Mutating a nanobody against a flagellar basal body rod protein

The target is a flagellar basal body rod protein from Desulfovibrionaceae: MSIDVNVQALGGFATAAAVTANNVANSNTPGFKQSRTEFETGPDGEGMRVGSIDVDNSPGPAIPASGLPEDGGPARLAPGLIEGSNTDIGTQMVDLGLVQNAYAANVAAVRTQDQLAGTVLDMIA

The starting nanobody, numbered sequentially along the chain: QVQLVESGGGSVQAGGSLRLSCAASGSTFILIAMGWFRQAPGKEREGVAALLPLTGSTYYADSVKGRFTVSLDNAKNTVYLQMNSLKPEDTALYYCAAKGHPVDNNRVSSPYTYWGQGTQVTVSA

The predicted pose of the binder on its target:
Amino acid sequence: MSIDVNVQALGGFATAAAVTANNVANSNTPGFKQSRTEFETGPDGEGMRVGSIDVDNSPGPAIPASGLPEDGGPARLAPGLIEGSNTDIGTQMVDLGLVQNAYAANVAAVRTQDQLAGTVLDMIA
Amino acid sequence: QVQLVESGGGSVQAGGSLRLSCAASGSTFILIAMGWFRQAPGKEREGVAALLPLTGSTYYADSVKGRFTVSLDNAKNTVYLQMNSLKPEDTALYYCAAKGHPVDNNRVSSPYTYWGQGTQVTVSA
């Protein structure tokens, strides 16, 4: 049971890392709205799993539209200004580091209990 | 749509080497885990090797430890299985499997596992 909890957490932290990395990758994408991973308690109140991936629709900052077409792009906030990504890159970079560390800790726990490739391969399948 | 295409299979004499490739194509995709699986005639499919890209951790079935190496080339979206010191017992249809997040319109969706069609490996005594 305890090793199954660690494997369940691997899936959850991998999802969080993917979502956070995507937010960082789009920190300069005009109009981008960052997402966040919401966790929930796993079966029988043990462990964790992803409950949802939610979009944060808060407004992004006004940025210069220099180099962007007048047509076909995101709506302008004002002449020469367009909405930037609402990604808070400082927070996202910290969160990515924390998730990577939690992921690594769960990998180490699986290895300490002499869990073999079968456990990781079952997570794939 | 993500598609996995295996290549590199073939026939080799015992003691020889082969390198399998698994190339991902199609939609943008954030890889969580990758595994190589095999199925010999009359036997159940078994896991061979796995790779967790977030930490670089690799896992191997006991029967292939020390002989097989799994690796990832992020630039080519390609995963490799280097098979050395091949034995007749390694004869099987080898499948690539990848679990990851599809990305569409810069949005990350729930994880999904994709499978290749398989590539035959035959090892003569």

All structures and changes in binding described here are computed predictions, not measurements.

1. I'd call Leu52Trp a predicted loser for binding the target. In the starting design, this CDR2 leucine rests against the target's helical Val120. With tryptophan there, the binder has no reliable placement, so there are no new contacts to read. The double ring may be too large for the spot. The starting design remains the baseline.

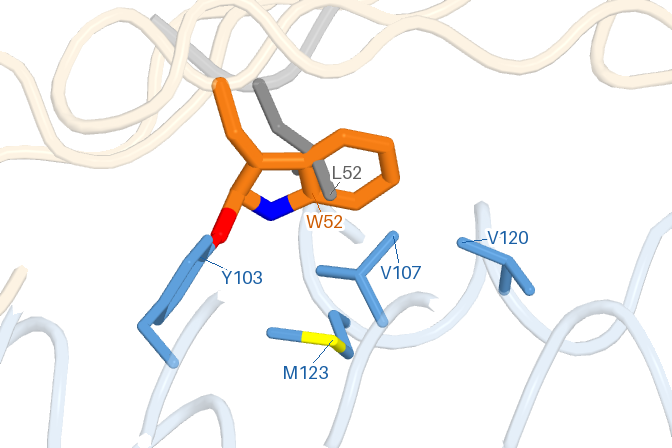
Leu52Trp, with the old side chain in gray, the new one in orange and target residues Tyr103, Val107, Val120 and Met123 in blue. Each close-up shows one of several predicted models, with close polar atoms joined by dashes; the description keeps to bonds found in a majority of the models.

2. Under Tyr59Arg/Ala97Glu/Val108Ala, predicted affinity moves downward. Tyr59 in CDR2 covers target Ala117 and Val120, while in CDR3 Ala97 grazes target Ile124 and Val108 meets target Val19 and Asn22. The variant's binding mode is uncertain. Putting two charges beside nonpolar surface while trimming a hydrophobic contact plausibly hurts, but I can't divide the blame.

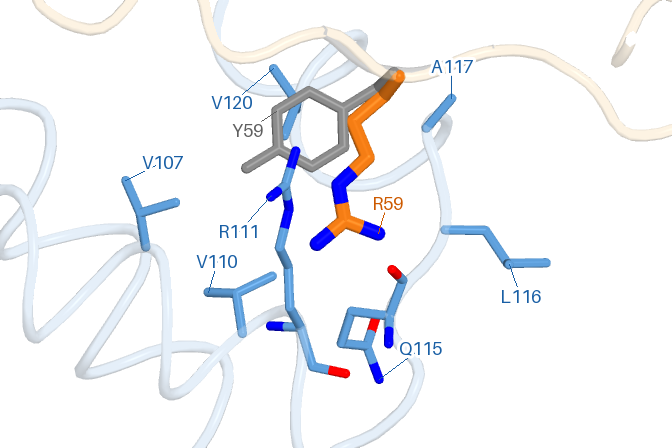
Tyr59Arg, overlaid on the earlier pose, with target residues including Arg111, Leu116, Ala117 and Val120.

3. With Gly35Asn/Leu52Asp/Arg107Tyr, the binder is predicted to grip the target worse. Gly35 in CDR1 only brushes target Ile124, Leu52 lies on target Val120, and Arg107 in CDR3 leans on target Val55. Again no dependable pose emerges. I suspect the aspartate, since burying a charge against valine is costly, though nothing isolates it. The baseline stays.

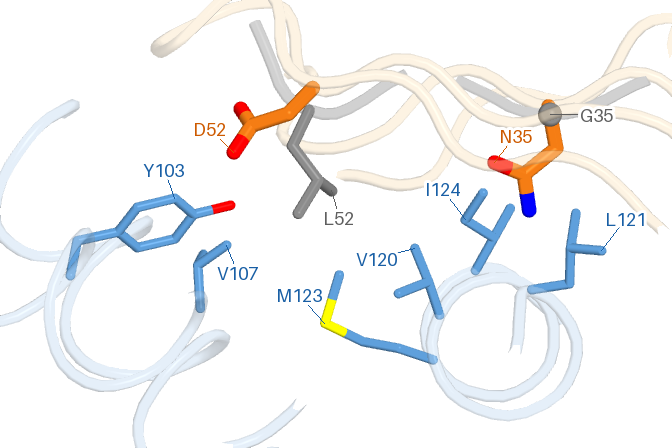
Leu52Asp and Gly35Asn, overlaid on the earlier pose, with target residues including Val120, Leu121, Met123 and Ile124.

4. For Leu54Met, the computed verdict is beneficial. This CDR2 leucine touches target Ala17, Gln100 and Tyr103, and methionine keeps all three while adding Ala14. Its longer, unbranched chain probably reaches further over the helical surface, where small alanines leave room. Met54 enters the baseline.

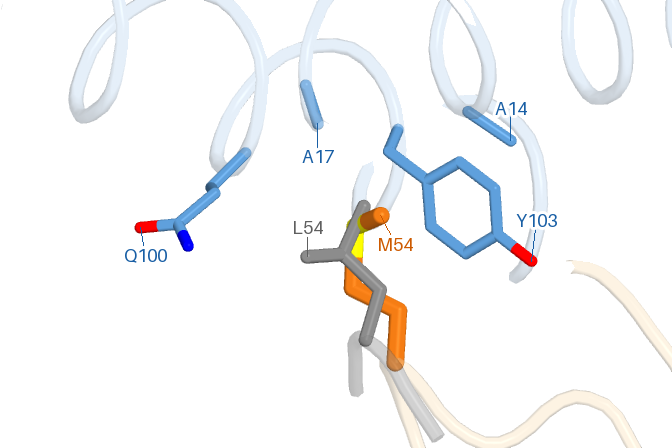
Leu54Met with target Ala14, Ala17, Gln100 and Tyr103.

5. I'd call Met54Leu/His101Leu/Arg107Tyr a predicted winner. In CDR3, Leu101 gives up the histidine's hydrogen bond to target Thr15 but still sits against Thr15 and Ala18. Tyr107 keeps the arginine's contact with target Val55, adds Phe32 and hydrogen-bonds to the backbone of Lys33, both in a target loop. Back as leucine, binder residue 54 loses target Ala14 and Ala17. Since that undoes the previous gain, the CDR3 pair likely supplies the benefit. All three mutations carry forward.

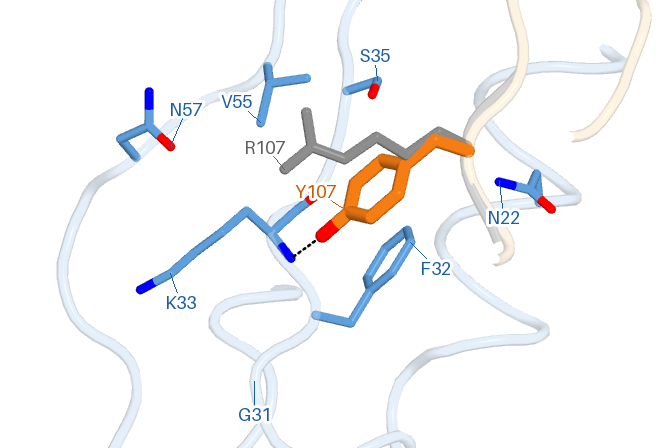
Arg107Tyr with target residues including Phe32, Lys33 and Val55.

6. Under Leu54Met, now on the new baseline, predicted affinity essentially does not move. Methionine keeps target Gln100 and Tyr103 and regains Ala17, but this time misses Ala14. That may be why the earlier benefit doesn't repeat. A mutation's value can depend on the rest of the binder, and Leu54 stays.

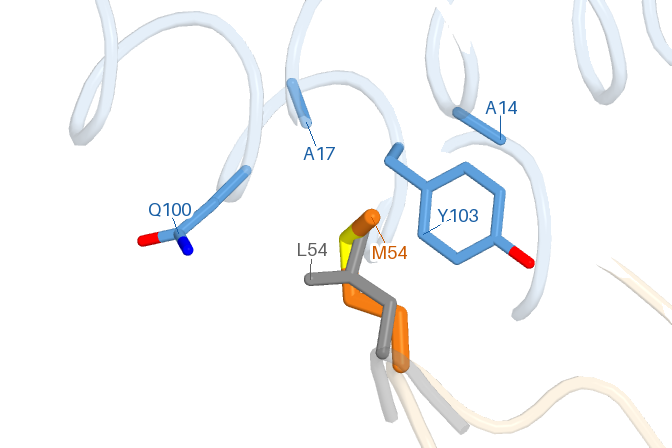
Leu54Met with target Ala14, Ala17, Gln100 and Tyr103.

7. With Thr55Met/Ser57His/Val108Leu, the modelled grip on the target is better. In CDR2, Met55 adds target Gln100 to the threonine's contact with Tyr103, and His57 reaches that same tyrosine where serine had no lasting contact. Binder Leu52 also shifts from target Val120 to Tyr103 and Met123, while Leu54 leaves Tyr103. In CDR3, Leu108 retains target Val19 and Asn22 but drops Ile53. Fuller packing around the tyrosine ring is my best guess for the gain. This becomes the baseline.

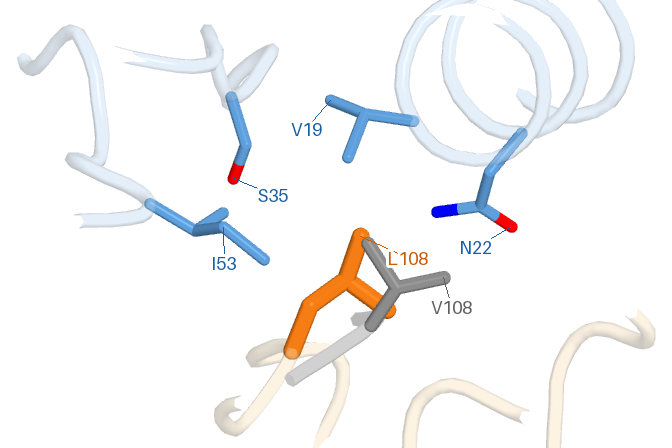
Val108Leu with target Val19, Asn22, Ser35 and Ile53.

8. The computed verdict on Leu101Ala/Asn106Asp/Tyr107Trp is strongly detrimental. In the baseline, these CDR3 residues touch target Ala18 and Val19 (Leu101), Phe32 lightly (Asn106) and Val55 (Tyr107). None of the replacements holds a stable contact, and neighbouring Leu108 loses target Val19 too. Shortening one side chain, charging another and enlarging a third seems to loosen this stretch of the loop.

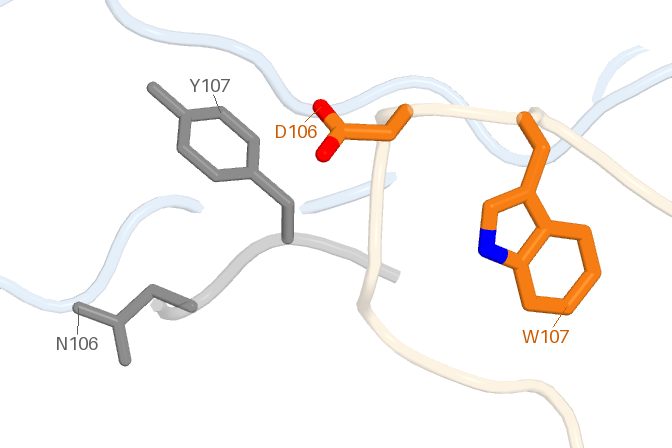
Tyr107Trp and Asn106Asp, with the old binder overlaid on the new pose and no target residue near enough to draw.

9. I'd call Gly35Leu/His57Trp/Pro111Thr a loser for predicted binding. Leu35 reaches target Leu121, Ile124 and Ala125, where glycine only skimmed Ile124. Trp57 trades target Tyr103 for Leu10, Val107, Val110 and Ile124, and Thr111 in CDR3 firms up a faint contact with target Thr15. Meanwhile, binder Ile32 loses target Thr15 and binder Ala33 loses target Ile124. The added bulk may displace CDR1, so touching more of the target is no guarantee of improvement.

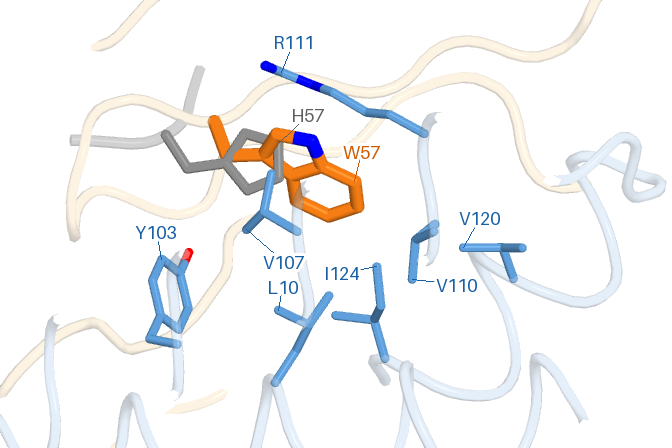
His57Trp with target residues including Leu10, Tyr103, Val107, Val110 and Ile124.

10. Under Ile32Leu/Tyr59Val/Tyr107Arg, predicted affinity stays about level. Leu32 in CDR1 keeps target Ala14 and Thr15 and adds Ala18. Val59 still covers target Ala117 and Val120, and Arg107 meets target Val55 as the tyrosine does. The main contacts survive, which suggests these positions have some latitude, although gains and losses could be cancelling. The baseline is unchanged.

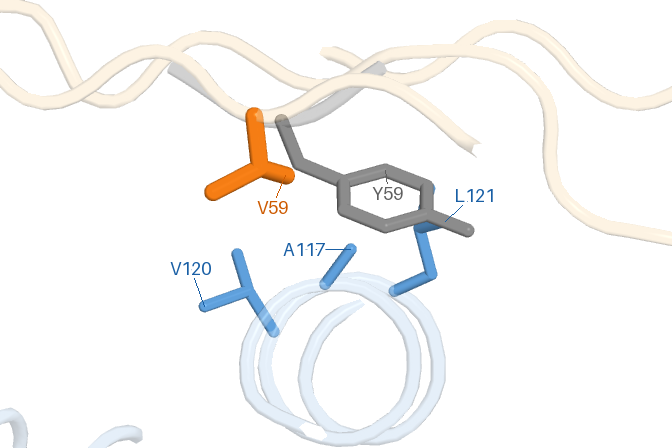
Tyr59Val with target Ala117, Val120 and Leu121.

11. With Met55Val, the binder is expected to grip the target far worse. Methionine spans target Gln100 and Tyr103, whereas the valine variant has no trustworthy pose. As a lone mutation, this shows that position 55 matters in the current baseline. Valine is hydrophobic too, so the problem is probably its short, branched shape. Met55 stays.

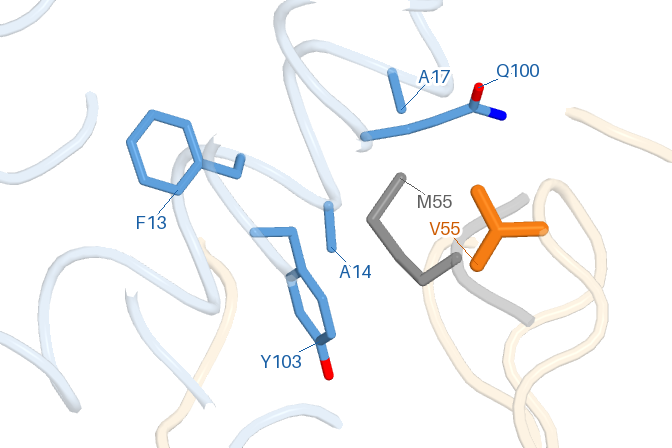
Met55Val, overlaid on the earlier pose, with target residues including Ala14, Gln100 and Tyr103.

12. For Ile30Tyr/Ile32Leu/Gly35Tyr, the predicted verdict is heavily detrimental. All three lie in CDR1, with Ile30 against target Ala18 and Asn22, Ile32 against Ala14 and Thr15, and Gly35 just within reach of Ile124. The variant cannot be placed on the target with confidence. Leu32 is tolerated in variant 10, so crowding by one or both tyrosines is the likelier cause.

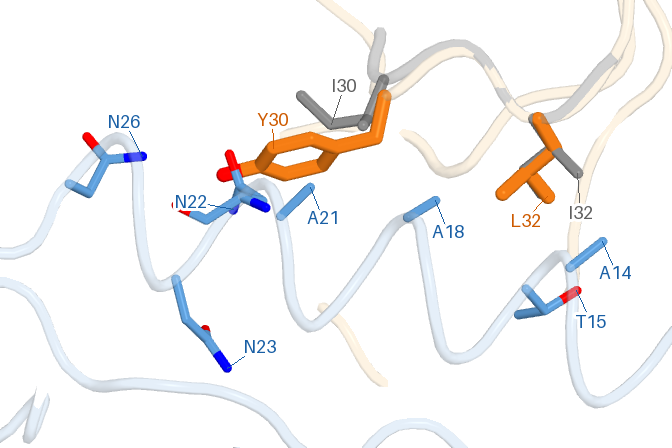
Ile32Leu and Ile30Tyr, overlaid on the earlier pose, with target residues including Ala14, Thr15, Ala18 and Asn22.

13. I'd call Leu52Tyr/Ala98Met/Pro111Thr neutral for predicted binding. Tyr52 exchanges target Tyr103 and Met123 for Ala14, Val120 and Ile124. In CDR3, residue 98 stays out of steady contact and residue 111 still only brushes target Thr15. Binder Leu101, however, slips from target Ala18 and Val19 to Thr15, which might offset anything the tyrosine gains. None of the three is kept.

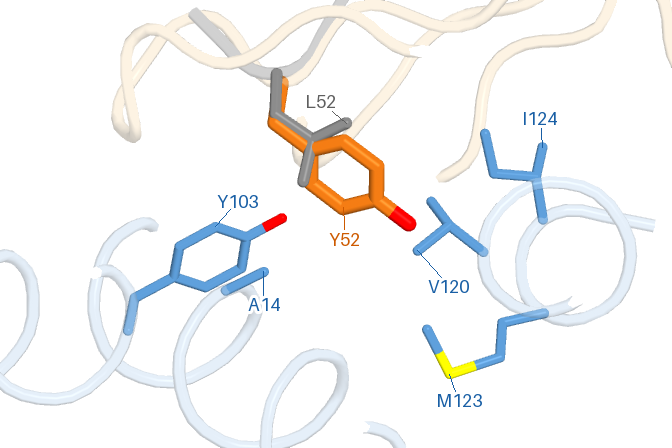
Leu52Tyr with target Ala14, Tyr103, Val120, Met123 and Ile124.

14. Under Met55Thr/His57Ala/Tyr59Ile, computed affinity moves sharply downward. Thr55 holds target Tyr103 and picks up Ala104 but loses Gln100. Ala57 leaves Tyr103 and scarcely reaches target Val107 and Arg111, and binder Leu52 loses Tyr103 and Met123. Ile59 keeps target Ala117 and Val120 and adds Leu116, so it looks the least suspect. Shrinking residues 55 and 57 probably undoes the packing gained in variant 7.

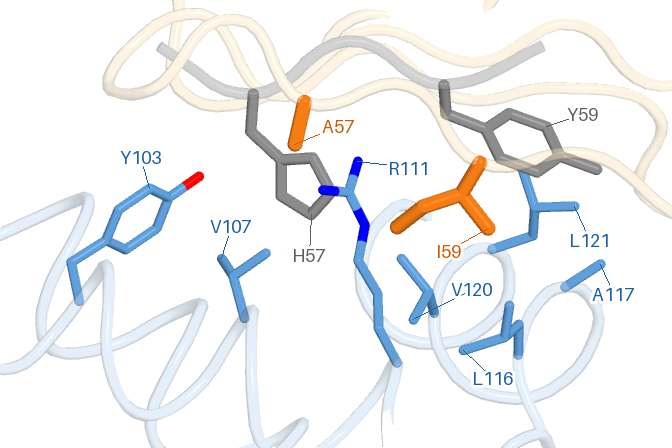
Tyr59Ile and His57Ala with target residues including Tyr103, Val107, Leu116, Ala117 and Val120.

15. With Ile30Val/Leu52Tyr/Leu108Val, the binder is predicted to grip the target better. Val30 keeps target Ala18 and Asn22, and Tyr52 again swaps Tyr103 and Met123 for Ala14, Val120 and Ile124. Val108 holds target Asn22 but releases Val19. Binder Asn106 regains a hydrogen bond from its backbone to target Asn22, along with packing against Asn26 and Phe32. Tyr52 brings no net gain in variant 13, so its partners likely matter, perhaps because the smaller valines let CDR3 settle closer. This is the new baseline.

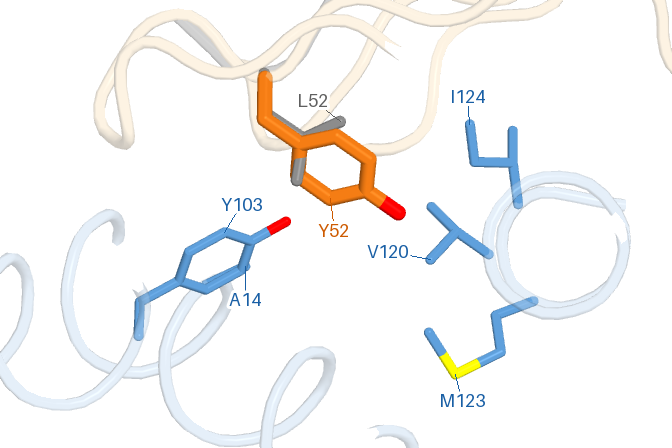
Leu52Tyr with target Ala14, Tyr103, Val120, Met123 and Ile124.

16. The computed verdict on Gly35Pro/Tyr59Asn/Thr113Leu is severely detrimental. Tyr59 hydrogen-bonds to target Tyr103 and covers Leu116, Ala117 and Val120, and the short, polar asparagine loses all of that. Leu113 in CDR3 lacks the hydroxyl with which threonine can bond to the backbone of target Ile124, and it makes no lasting contact. Pro35 does press on Ile124, but the binder shifts, with its Val30, Ala33 and Phe37 losing target Asn22, Ile124 and Ala125, respectively. Any of the three mutations could contribute, and the baseline stands.

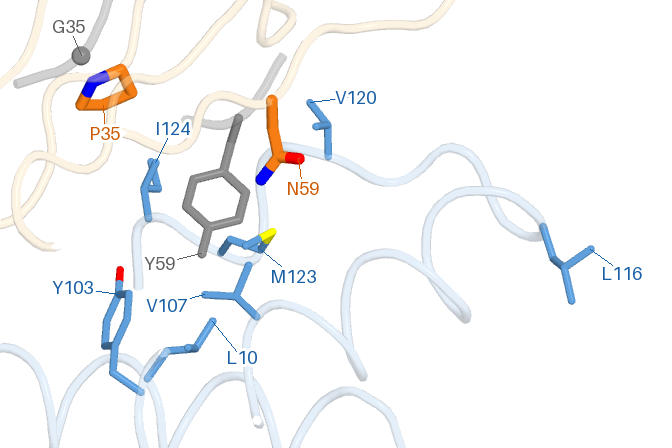
Tyr59Asn and Gly35Pro with target residues including Tyr103, Leu116, Val120 and Ile124.

The best design overall is variant 15, which differs from the start by Ile30Val/Leu52Tyr/Thr55Met/Ser57His/His101Leu/Arg107Tyr. It is predicted to bind far better than the start, with a confidently modelled interface.

Its sequence is: QVQLVESGGGSVQAGGSLRLSCAASGSTFVLIAMGWFRQAPGKEREGVAALYPLMGHTYYADSVKGRFTVSLDNAKNTVYLQMNSLKPEDTALYYCAAKGLPVDNNYVSSPYTYWGQGTQVTVSA

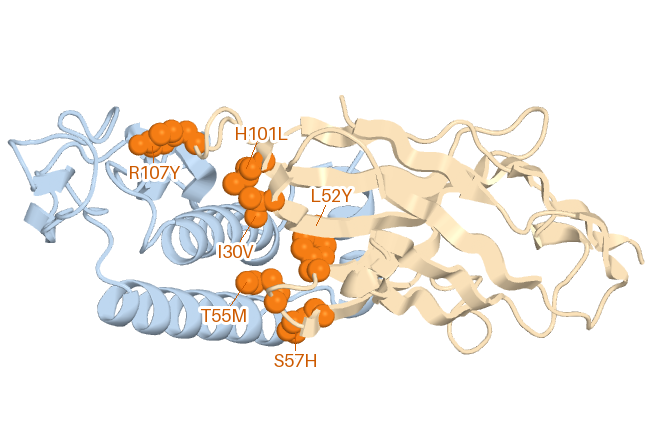
The whole final complex, with the target in pale blue, the binder in pale orange and side chains that differ from the start as orange spheres.

For this target, the predictions favor mostly nonpolar side chains fitted closely to its helices, with a few well-placed hydrogen bonds. In CDR2, that means a long, flexible Met55 and a ring such as His57 around target Gln100 and Tyr103, with leucine or methionine at 54. Leucine or tyrosine suits binder position 52, near target Val120. Position 59 needs nonpolar surface over target Ala117 and Val120, and tyrosine can also hydrogen-bond to Tyr103.

Along the target helix from Ala14 to Asn22, the predictions favor modest aliphatic residues at binder positions 30, 32, 101 and 108. Binder Asn106 and Tyr107 extend the interface to target Phe32, Lys33 and Val55, though arginine at 107 also appears workable. At the target's C-terminus, keep binder Ala33, Phe37 and Trp115 for packing, and Lys99 and Thr113 for their hydrogen bonds to the backbone of target Met123 and Ile124.

The predictions argue most directly against tryptophan at binder position 52 and valine at 55, each tested alone. With less certainty, because they come in combinations, avoid replacing Gly35, adding bulky aromatics at 30 or tryptophan at 57 or 107, cutting 57 or 101 down to alanine, and putting charged or small polar residues at 52 or 59, where the target is hydrophobic.